# Binding a winged helix protein with a helical minibinder

An arginine stood out on the target, a winged helix DNA-binding protein from Hyphomicrobiales. Set on a helix beside leucine, alanine and valine, it offered both a charged tip and a long hydrocarbon stem. The binder was a 65-residue miniprotein that faced this site with two helices. All structures and binding effects described here were computed, and none was measured.

Target sequence: MENERSRSRETIGQIITNVARLWRRTANERLDRCGLSHAMAMPLLALWQLGREARQGAVAEQAGLEGPSLVRLIDLLVAEGLVARREDPSDRRAKIVSLTKEGEARMKTINAVLAELRHELVSLIGDEELETASAVLRRIQTELANKLGDG

Starting binder: DDDSEEEIFINLLIFHDFLQYLKEIRLKRFKRENPGASEEEIKAFEKYLNKEMRKAMRDTVRSYQ

Modelled complex:
Amino acid sequence: MENERSRSRETIGQIITNVARLWRRTANERLDRCGLSHAMAMPLLALWQLGREARQGAVAEQAGLEGPSLVRLIDLLVAEGLVARREDPSDRRAKIVSLTKEGEARMKTINAVLAELRHELVSLIGDEELETASAVLRRIQTELANKLGDG
Amino acid sequence: DDDSEEEIFINLLIFHDFLQYLKEIRLKRFKRENPGASEEEIKAFEKYLNKEMRKAMRDTVRSYQ
Repeated sequence: MENERSRSRETIGQIITNVARLWRRTANERLDRCGLSHAMAMPLLALWQLGREARQGAVAEQAGLEGPSLVRLIDLLVAEGLVARREDPSDRRAKIVSLTKEGEARMKTINAVLAELRHELVSLIGDEELETASAVLRRIQTELANKLGDG
Repeated sequence: DDDSEEEIFINLLIFHDFLQYLKEIRLKRFKRENPGASEEEIKAFEKYLNKEMRKAMRDTVRSYQ
């Protein structure tokens, strides 16, 4: 019962919590130099994931935002020059949103900062070892989500 | 108990980066394990992975709500 395997099983949650906190803090300190308001970043990330251009409704869906909330955030991003909005020629009430050159550059910088941090942290870990650890963490995540009833 | 918007955003960016890395590993493994795969089969697998990544991001965003 009190072997190293048992102790590891009992401390894994503490390790996960500490790693998440330290990684987030380190990432945030590096991202401070990117000049992006955190509040406006959700639709920007969604656009990046959708291929840099998408119907406004699809961006809302990907970002988990209600339509009116997304419209307000897109207005702010347009004002900052990071996003452009145009009408769908076939449907005046539908909007297409896209990353500007500046918006794309901002996301490339953010992605590069995070990829560089990840590389620094895991560069000596083999691809298969990392995938195994990820699979273990995903199993824990799934079980927790099941216990919470999908929130 | 709720995470701040800043913490949520940073978590989502870290997760996105992680998913991109995992996608590259899985593509590398697919090609290694299927050396005869056509370019069309590789593209189809990548589209599948991209779709799964977008879903994983949406599910994670919703978990904060």

Each design was made by swapping binder residues in the current lead, the best sequence up to that point, and was compared with it.

## 1. Y21L

For the Y21L variant, binding was expected to be on par with the starting binder's. Binder Tyr21, on helix 1, had rested against target Arg118 and Leu130 and hydrogen-bonded to Asp127. Leucine kept the packing without the hydrogen bond, which suggested that the bond added little. The swap was not kept.

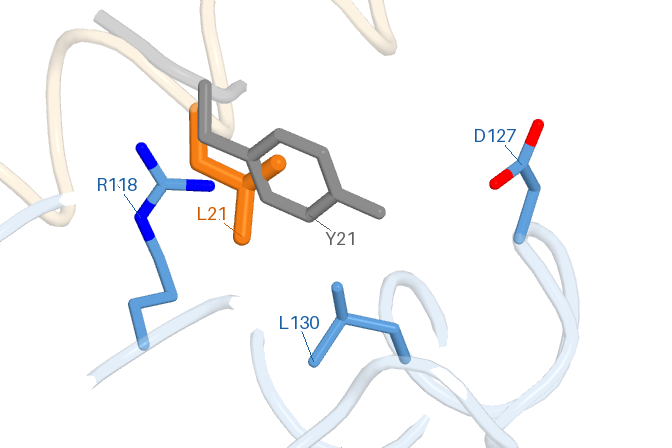
Y21L, with the old side chain in gray, the new one in orange, and target Arg118, Asp127 and Leu130 in blue. Here and below, any dashes link polar atoms that lie close in one sampled model; the description keeps to bonds found in a majority of the models.

## 2. D3L

Here D3L raised predicted binding. Asp3, in the binder's N-terminal loop, had made no lasting contact, and leucine only grazed target Arg24. So light a touch did not readily explain the gain. This design became the current lead.

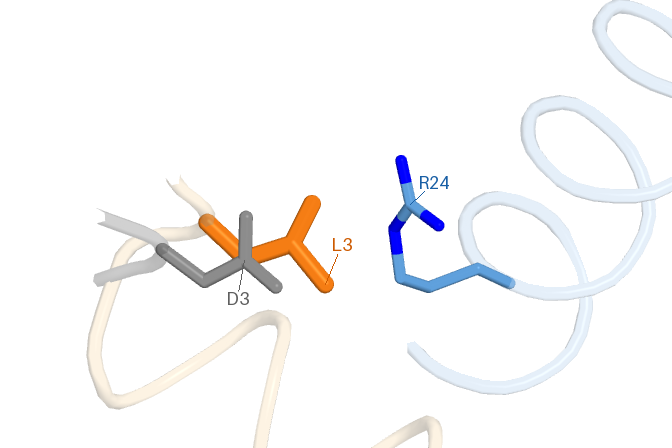
D3L beside target Arg24.

## 3. M57F

Against the current lead, the M57F variant won on modelled affinity. On binder helix 2, Met57 had leaned on target Gln49, whereas phenylalanine also reached Met42 and Leu45. The broad, rigid ring probably covered this nonpolar patch more fully. Elsewhere, binder Gln20 gained a hydrogen bond to target Trp48, and binder Leu13 drew away from target Ile110 and Leu114. The swap was carried forward.

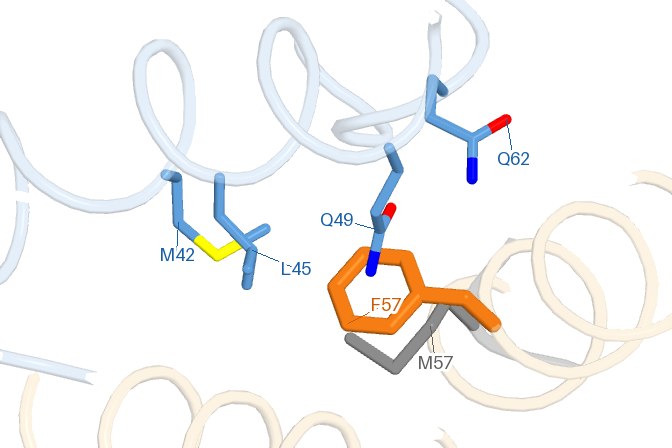
M57F with target Met42, Leu45, Gln49 and Gln62.

## 4. Q20M

Engineered into the current lead, Q20M was predicted to preserve binding. Gln20, on binder helix 1, had hydrogen-bonded to target Trp48 and Asn111, and methionine simply lay against the same residues. The bond from binder Asn11 to target Arg24 also disappeared. Packing may have offset the lost polar contacts, whose net value is often small where water competes for them. The lead was unchanged.

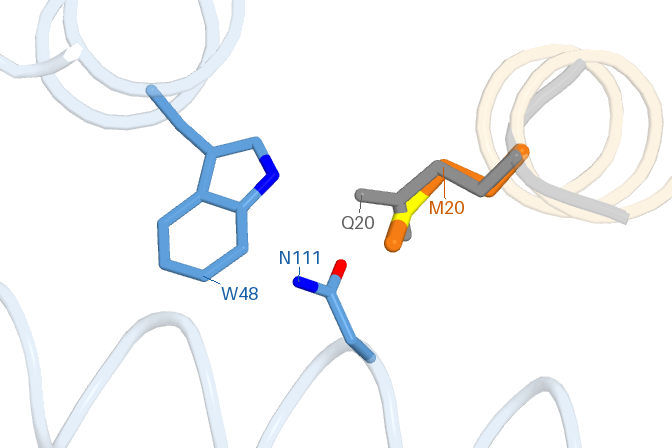
Q20M with target Trp48 and Asn111.

## 5. H16N+Q20M

Binding of the H16N+Q20M variant was expected to match the current lead's. His16, on binder helix 1, had touched target Leu45 and hydrogen-bonded to Gln49 and Asn111. Asparagine reproduced this pattern, as an amide can often mimic the donor and acceptor of a histidine ring. Binder Met20 contacted only target Asn111, and several other contacts shifted. Neither swap was retained.

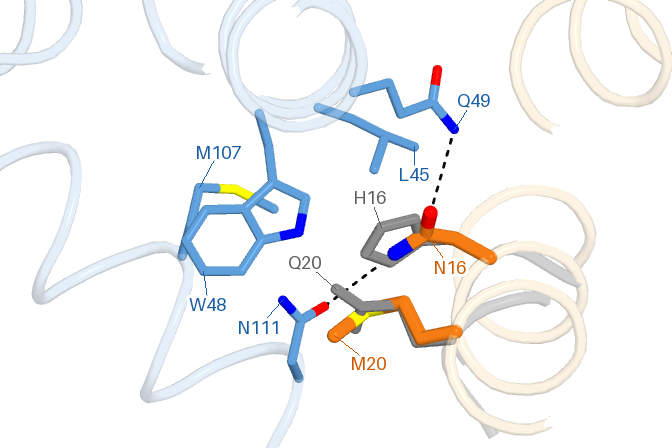
H16N+Q20M with target Leu45, Trp48, Gln49, Met107 and Asn111.

## 6. F18W+K47E

Together, F18W+K47E raised computed binding. Phe18, on binder helix 1, had lacked a stable partner in the current lead, but tryptophan reached target Trp23, Arg118 and Val122. Its larger indole was chemically suited to aromatic and aliphatic neighbours, including an arginine stem. Binder position 47, on helix 2, made no lasting contact as either lysine or glutamate. The contacts thus pointed toward the tryptophan, but its effect was not separated from that of the charge reversal. Both swaps entered the lead.

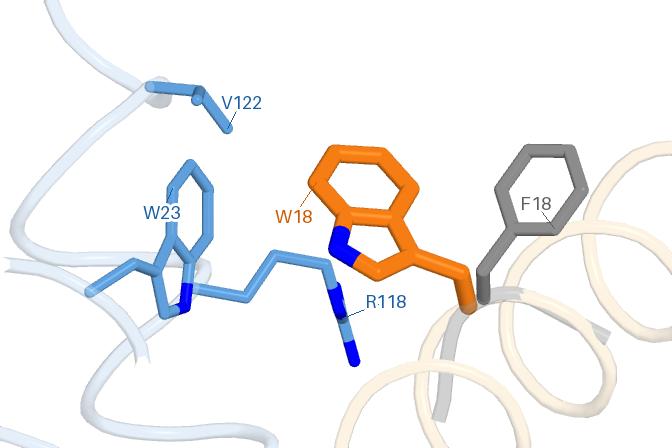
F18W with target Trp23, Arg118 and Val122.

## 7. Q20M+V61A

The Q20M+V61A variant tied with the current lead on predicted affinity. Binder position 20 gave up its hydrogen bonds to target Trp48 and Asn111, leaving methionine just brushing Trp48. On binder helix 2, Val61 had skimmed target Gln62, Ala63 and Gly64, and alanine still skimmed Ala63 and Gly64. Neither position appeared to bear much load, and the swaps were set aside.

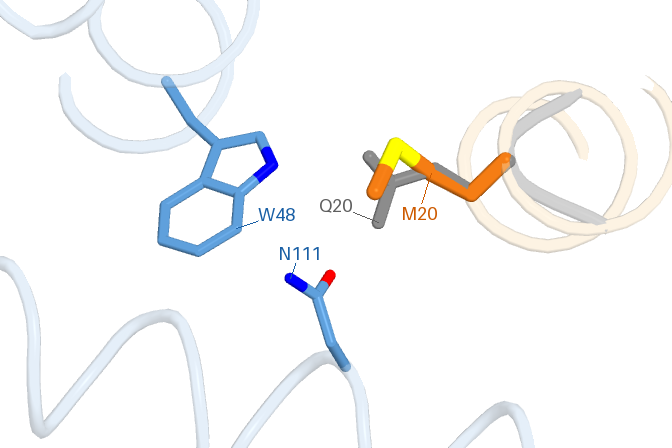
The Q20M swap of this pair, near target Trp48 and Asn111.

## 8. D1S+E6D

Introduced into the current lead, D1S+E6D tightened modelled binding. The binder's first residue had no settled contact before or after. On helix 1, binder Asp6 touched and hydrogen-bonded to target His38 just as the longer glutamate had, while binder Phe9 gained contact with target Leu65. A shorter acid might hold the same bond at less cost in flexibility, but the contacts did not establish which swap mattered. Both were carried forward.

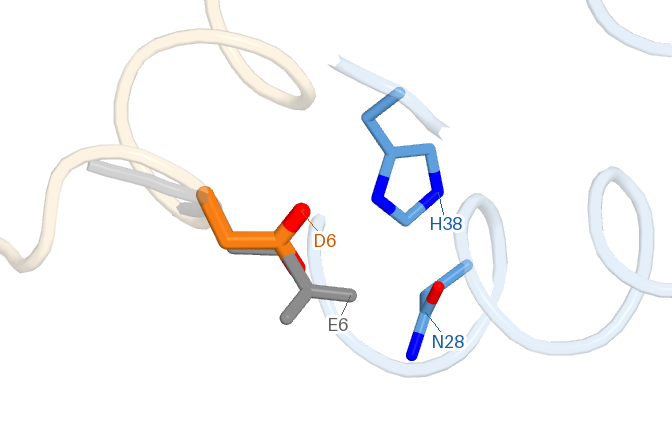
E6D with target Asn28 and His38.

## 9. Q20L

For the Q20L variant, expected binding was level with the current lead's. Leucine exchanged the hydrogen bonds to target Trp48 and Asn111 for packing against Asn111. Binder Leu13 added contacts with target His38 and Leu45, and binder His16 with target Gln49. As with methionine, a nonpolar side chain seemed to serve about as well as the amide. The lead kept Gln20.

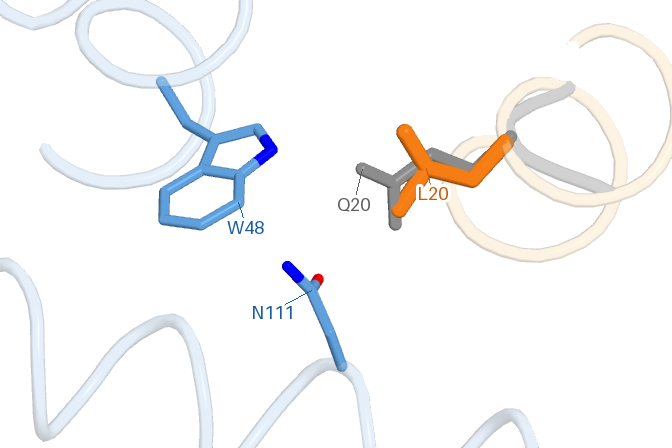
Q20L with target Trp48 and Asn111.

## 10. D6E+H16Q

Here D6E+H16Q lowered predicted binding. Binder Glu6 still touched target His38 but did not hydrogen-bond to it. Binder Gln16 lay against target Leu45 and Gln49 and kept the bond to Gln49, but lost the one to Asn111. Packing around binder Phe9, Ile10 and Leu13 also changed. Either missing bond could have contributed, since even conservative swaps alter where a polar group lands. The pair was dropped.

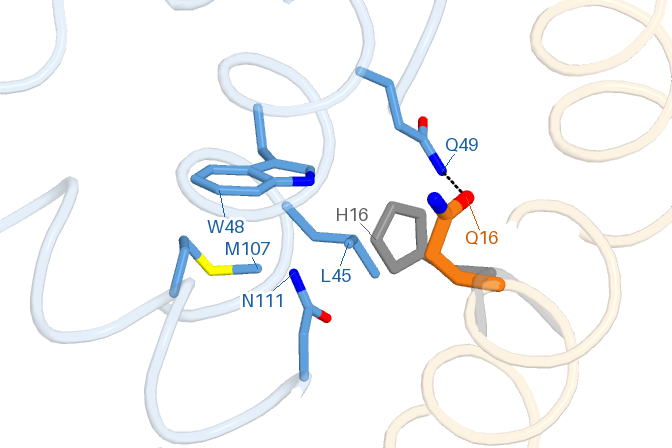
H16Q with target Leu45, Trp48, Gln49, Met107 and Asn111.

## 11. F57L

Against the current lead, the F57L variant lost on computed affinity. Leucine met the same target residues as phenylalanine, Leu45 and Gln49, so the identity of its partners did not explain the loss. The smaller, branched side chain may have filled the space less well. Helix 1 contacts also shifted, with binder Phe9 leaving target Ala39 and Leu65 for Ala41. Phe57 stayed in the lead.

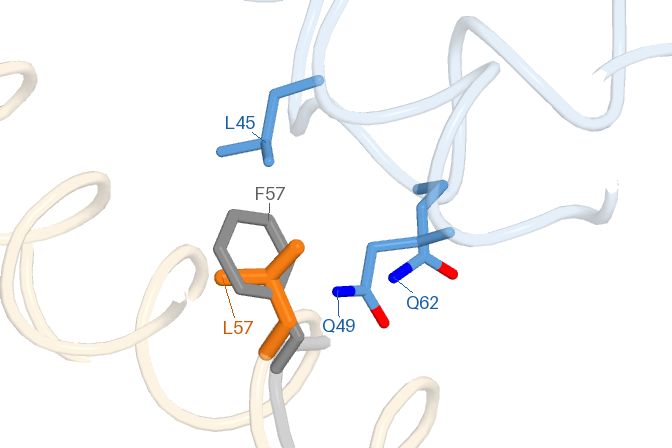
F57L with target Leu45, Gln49 and Gln62.

## 12. R54F

Placed in the current lead, R54F was predicted to loosen binding. Arg54, on binder helix 2, had lain along target Gln49 and Leu50, hydrogen-bonded to the backbone of Gln49, and bonded through its own backbone to Gln62. Phenylalanine touched Leu50 and Gln62 without these bonds, and binder Gln20 lost its bonds to target Trp48 and Asn111. The site seemed to favor arginine's combination of a stem for packing and a tip for donating hydrogen bonds. The swap was not adopted.

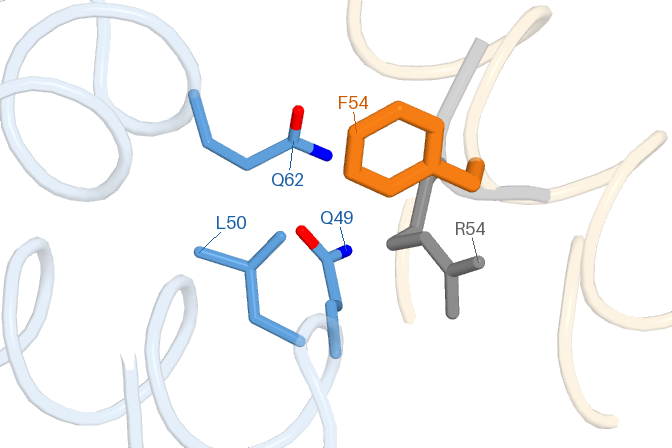
R54F with target Gln49, Leu50 and Gln62.

## 13. D17R+F57Q

For the D17R+F57Q variant, binding was expected to be far weaker than the current lead's. Asp17, on binder helix 1, had formed a salt bridge with target Arg118, hydrogen-bonded to the backbone of Ala115 and touched Leu114. Binder Phe57 had covered target Leu45 and Gln49. The variant could not be placed reliably on the target, so its contacts were unknown. Repulsion between arginines and loss of the ring were both plausible causes. Neither swap was kept.

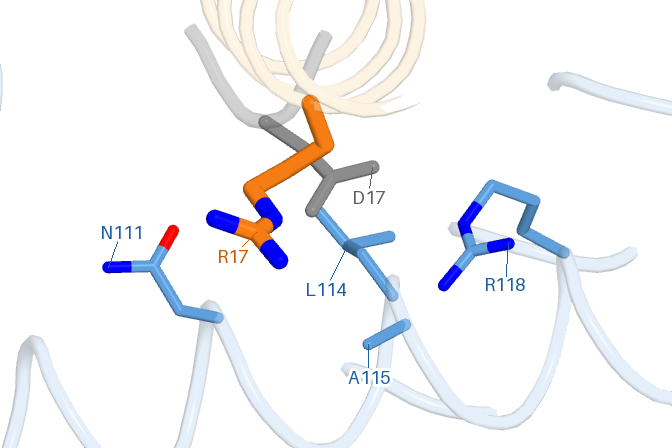
D17R with target Asn111, Leu114, Ala115 and Arg118.

## 14. I14K

Here I14K sharply lowered modelled binding. Ile14, on binder helix 1, had nestled against target Trp23 and Ala27. No trustworthy arrangement of the complex emerged with lysine. A charge pressed against these nonpolar residues would probably shed water without finding a compensating partner. The lead retained isoleucine.

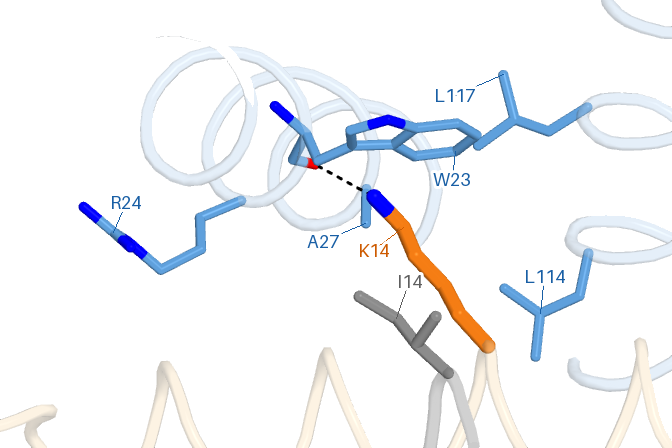
I14K with target Trp23, Arg24, Ala27, Leu114 and Leu117.

## 15. L13N+F57R

The L13N+F57R variant lost heavily to the current lead on predicted affinity. Binder Leu13 had sat against target Ala41 and Met42, and binder Phe57 against target Leu45 and Gln49. The new complex was too uncertain for contacts to be assigned. Polar replacements on both binder helices probably disrupted a shared hydrophobic patch, though the cost of each was unresolved. The pair was discarded.

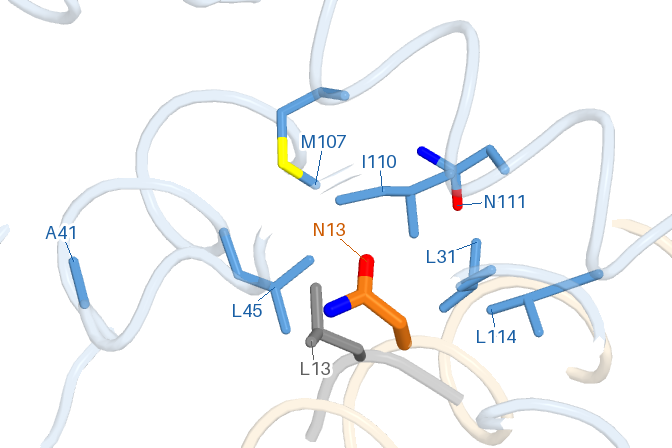
L13N with nearby target residues, including Leu31, Ala41, Leu45, Ile110 and Leu114.

## 16. H16I+R58T

Engineered into the current lead, H16I+R58T greatly loosened computed binding. Binder Ile16 touched target Leu45 and Gln49 but could not form histidine's hydrogen bonds to Gln49 and Asn111. On helix 2, binder Thr58 kept arginine's hydrogen bond to target Gln62 but not its packing. Binder Asp6 and Phe9 also parted from target His38, while binder Phe9 and Leu13 gained other nonpolar contacts. Leaving target amides without a partner may have been costly, although neither swap was tested alone. The lead did not change.

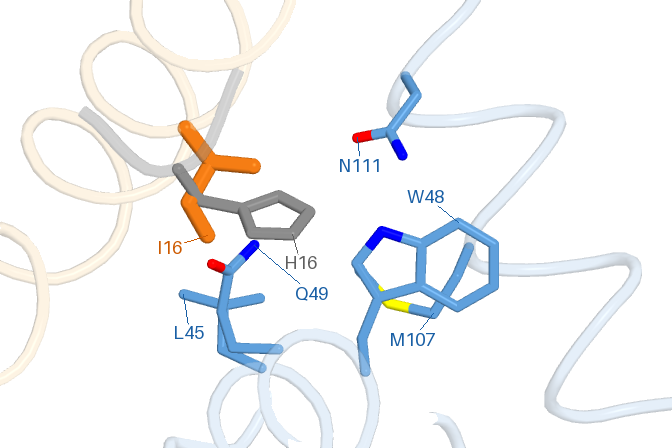
H16I with target Leu45, Trp48, Gln49, Met107 and Asn111.

## What the predictions favored

The best design overall was design 8, which carried D1S+D3L+E6D+F18W+K47E+M57F. It was predicted to bind far better than the starting binder, and its interface was modelled with confidence.

Final binder: SDLSEDEIFINLLIFHDWLQYLKEIRLKRFKRENPGASEEEIKAFEEYLNKEMRKAFRDTVRSYQ

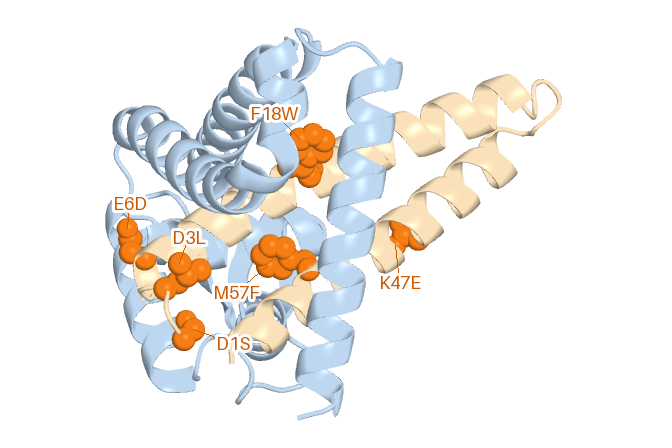
The final complex, with the target in pale blue, the binder in pale orange, and side chains that differ from the start as orange spheres.

The predictions favored a nonpolar core built from both binder helices. Position 14 suited a hydrophobic side chain against target Trp23 and Ala27, and position 57 preferred phenylalanine to methionine or leucine beside target Leu45 and Gln49. Paired swaps gave less direct support to leucine at 13, facing target Ala41 and Met42, and tryptophan at 18, facing target Trp23, Arg118 and Val122.

Around that core, the favored binders had well-placed polar groups: aspartate at 17 opposite target Arg118, histidine or asparagine at 16 bridging target Gln49 and Asn111, aspartate at 6 beside target His38, and arginine at 54 reaching the backbone of target Gln49. Of these, only position 54 was changed on its own. Leucine was preferred to aspartate at binder position 3 for unclear reasons, while positions 20, 21 and 61 tolerated the replacements tried.

The predictions disfavored charged or polar residues in the core, and designs that gave up hydrogen bonds at binder positions 16 or 54. A positive charge facing target Arg118 also appeared best avoided, although it was tried only alongside another swap.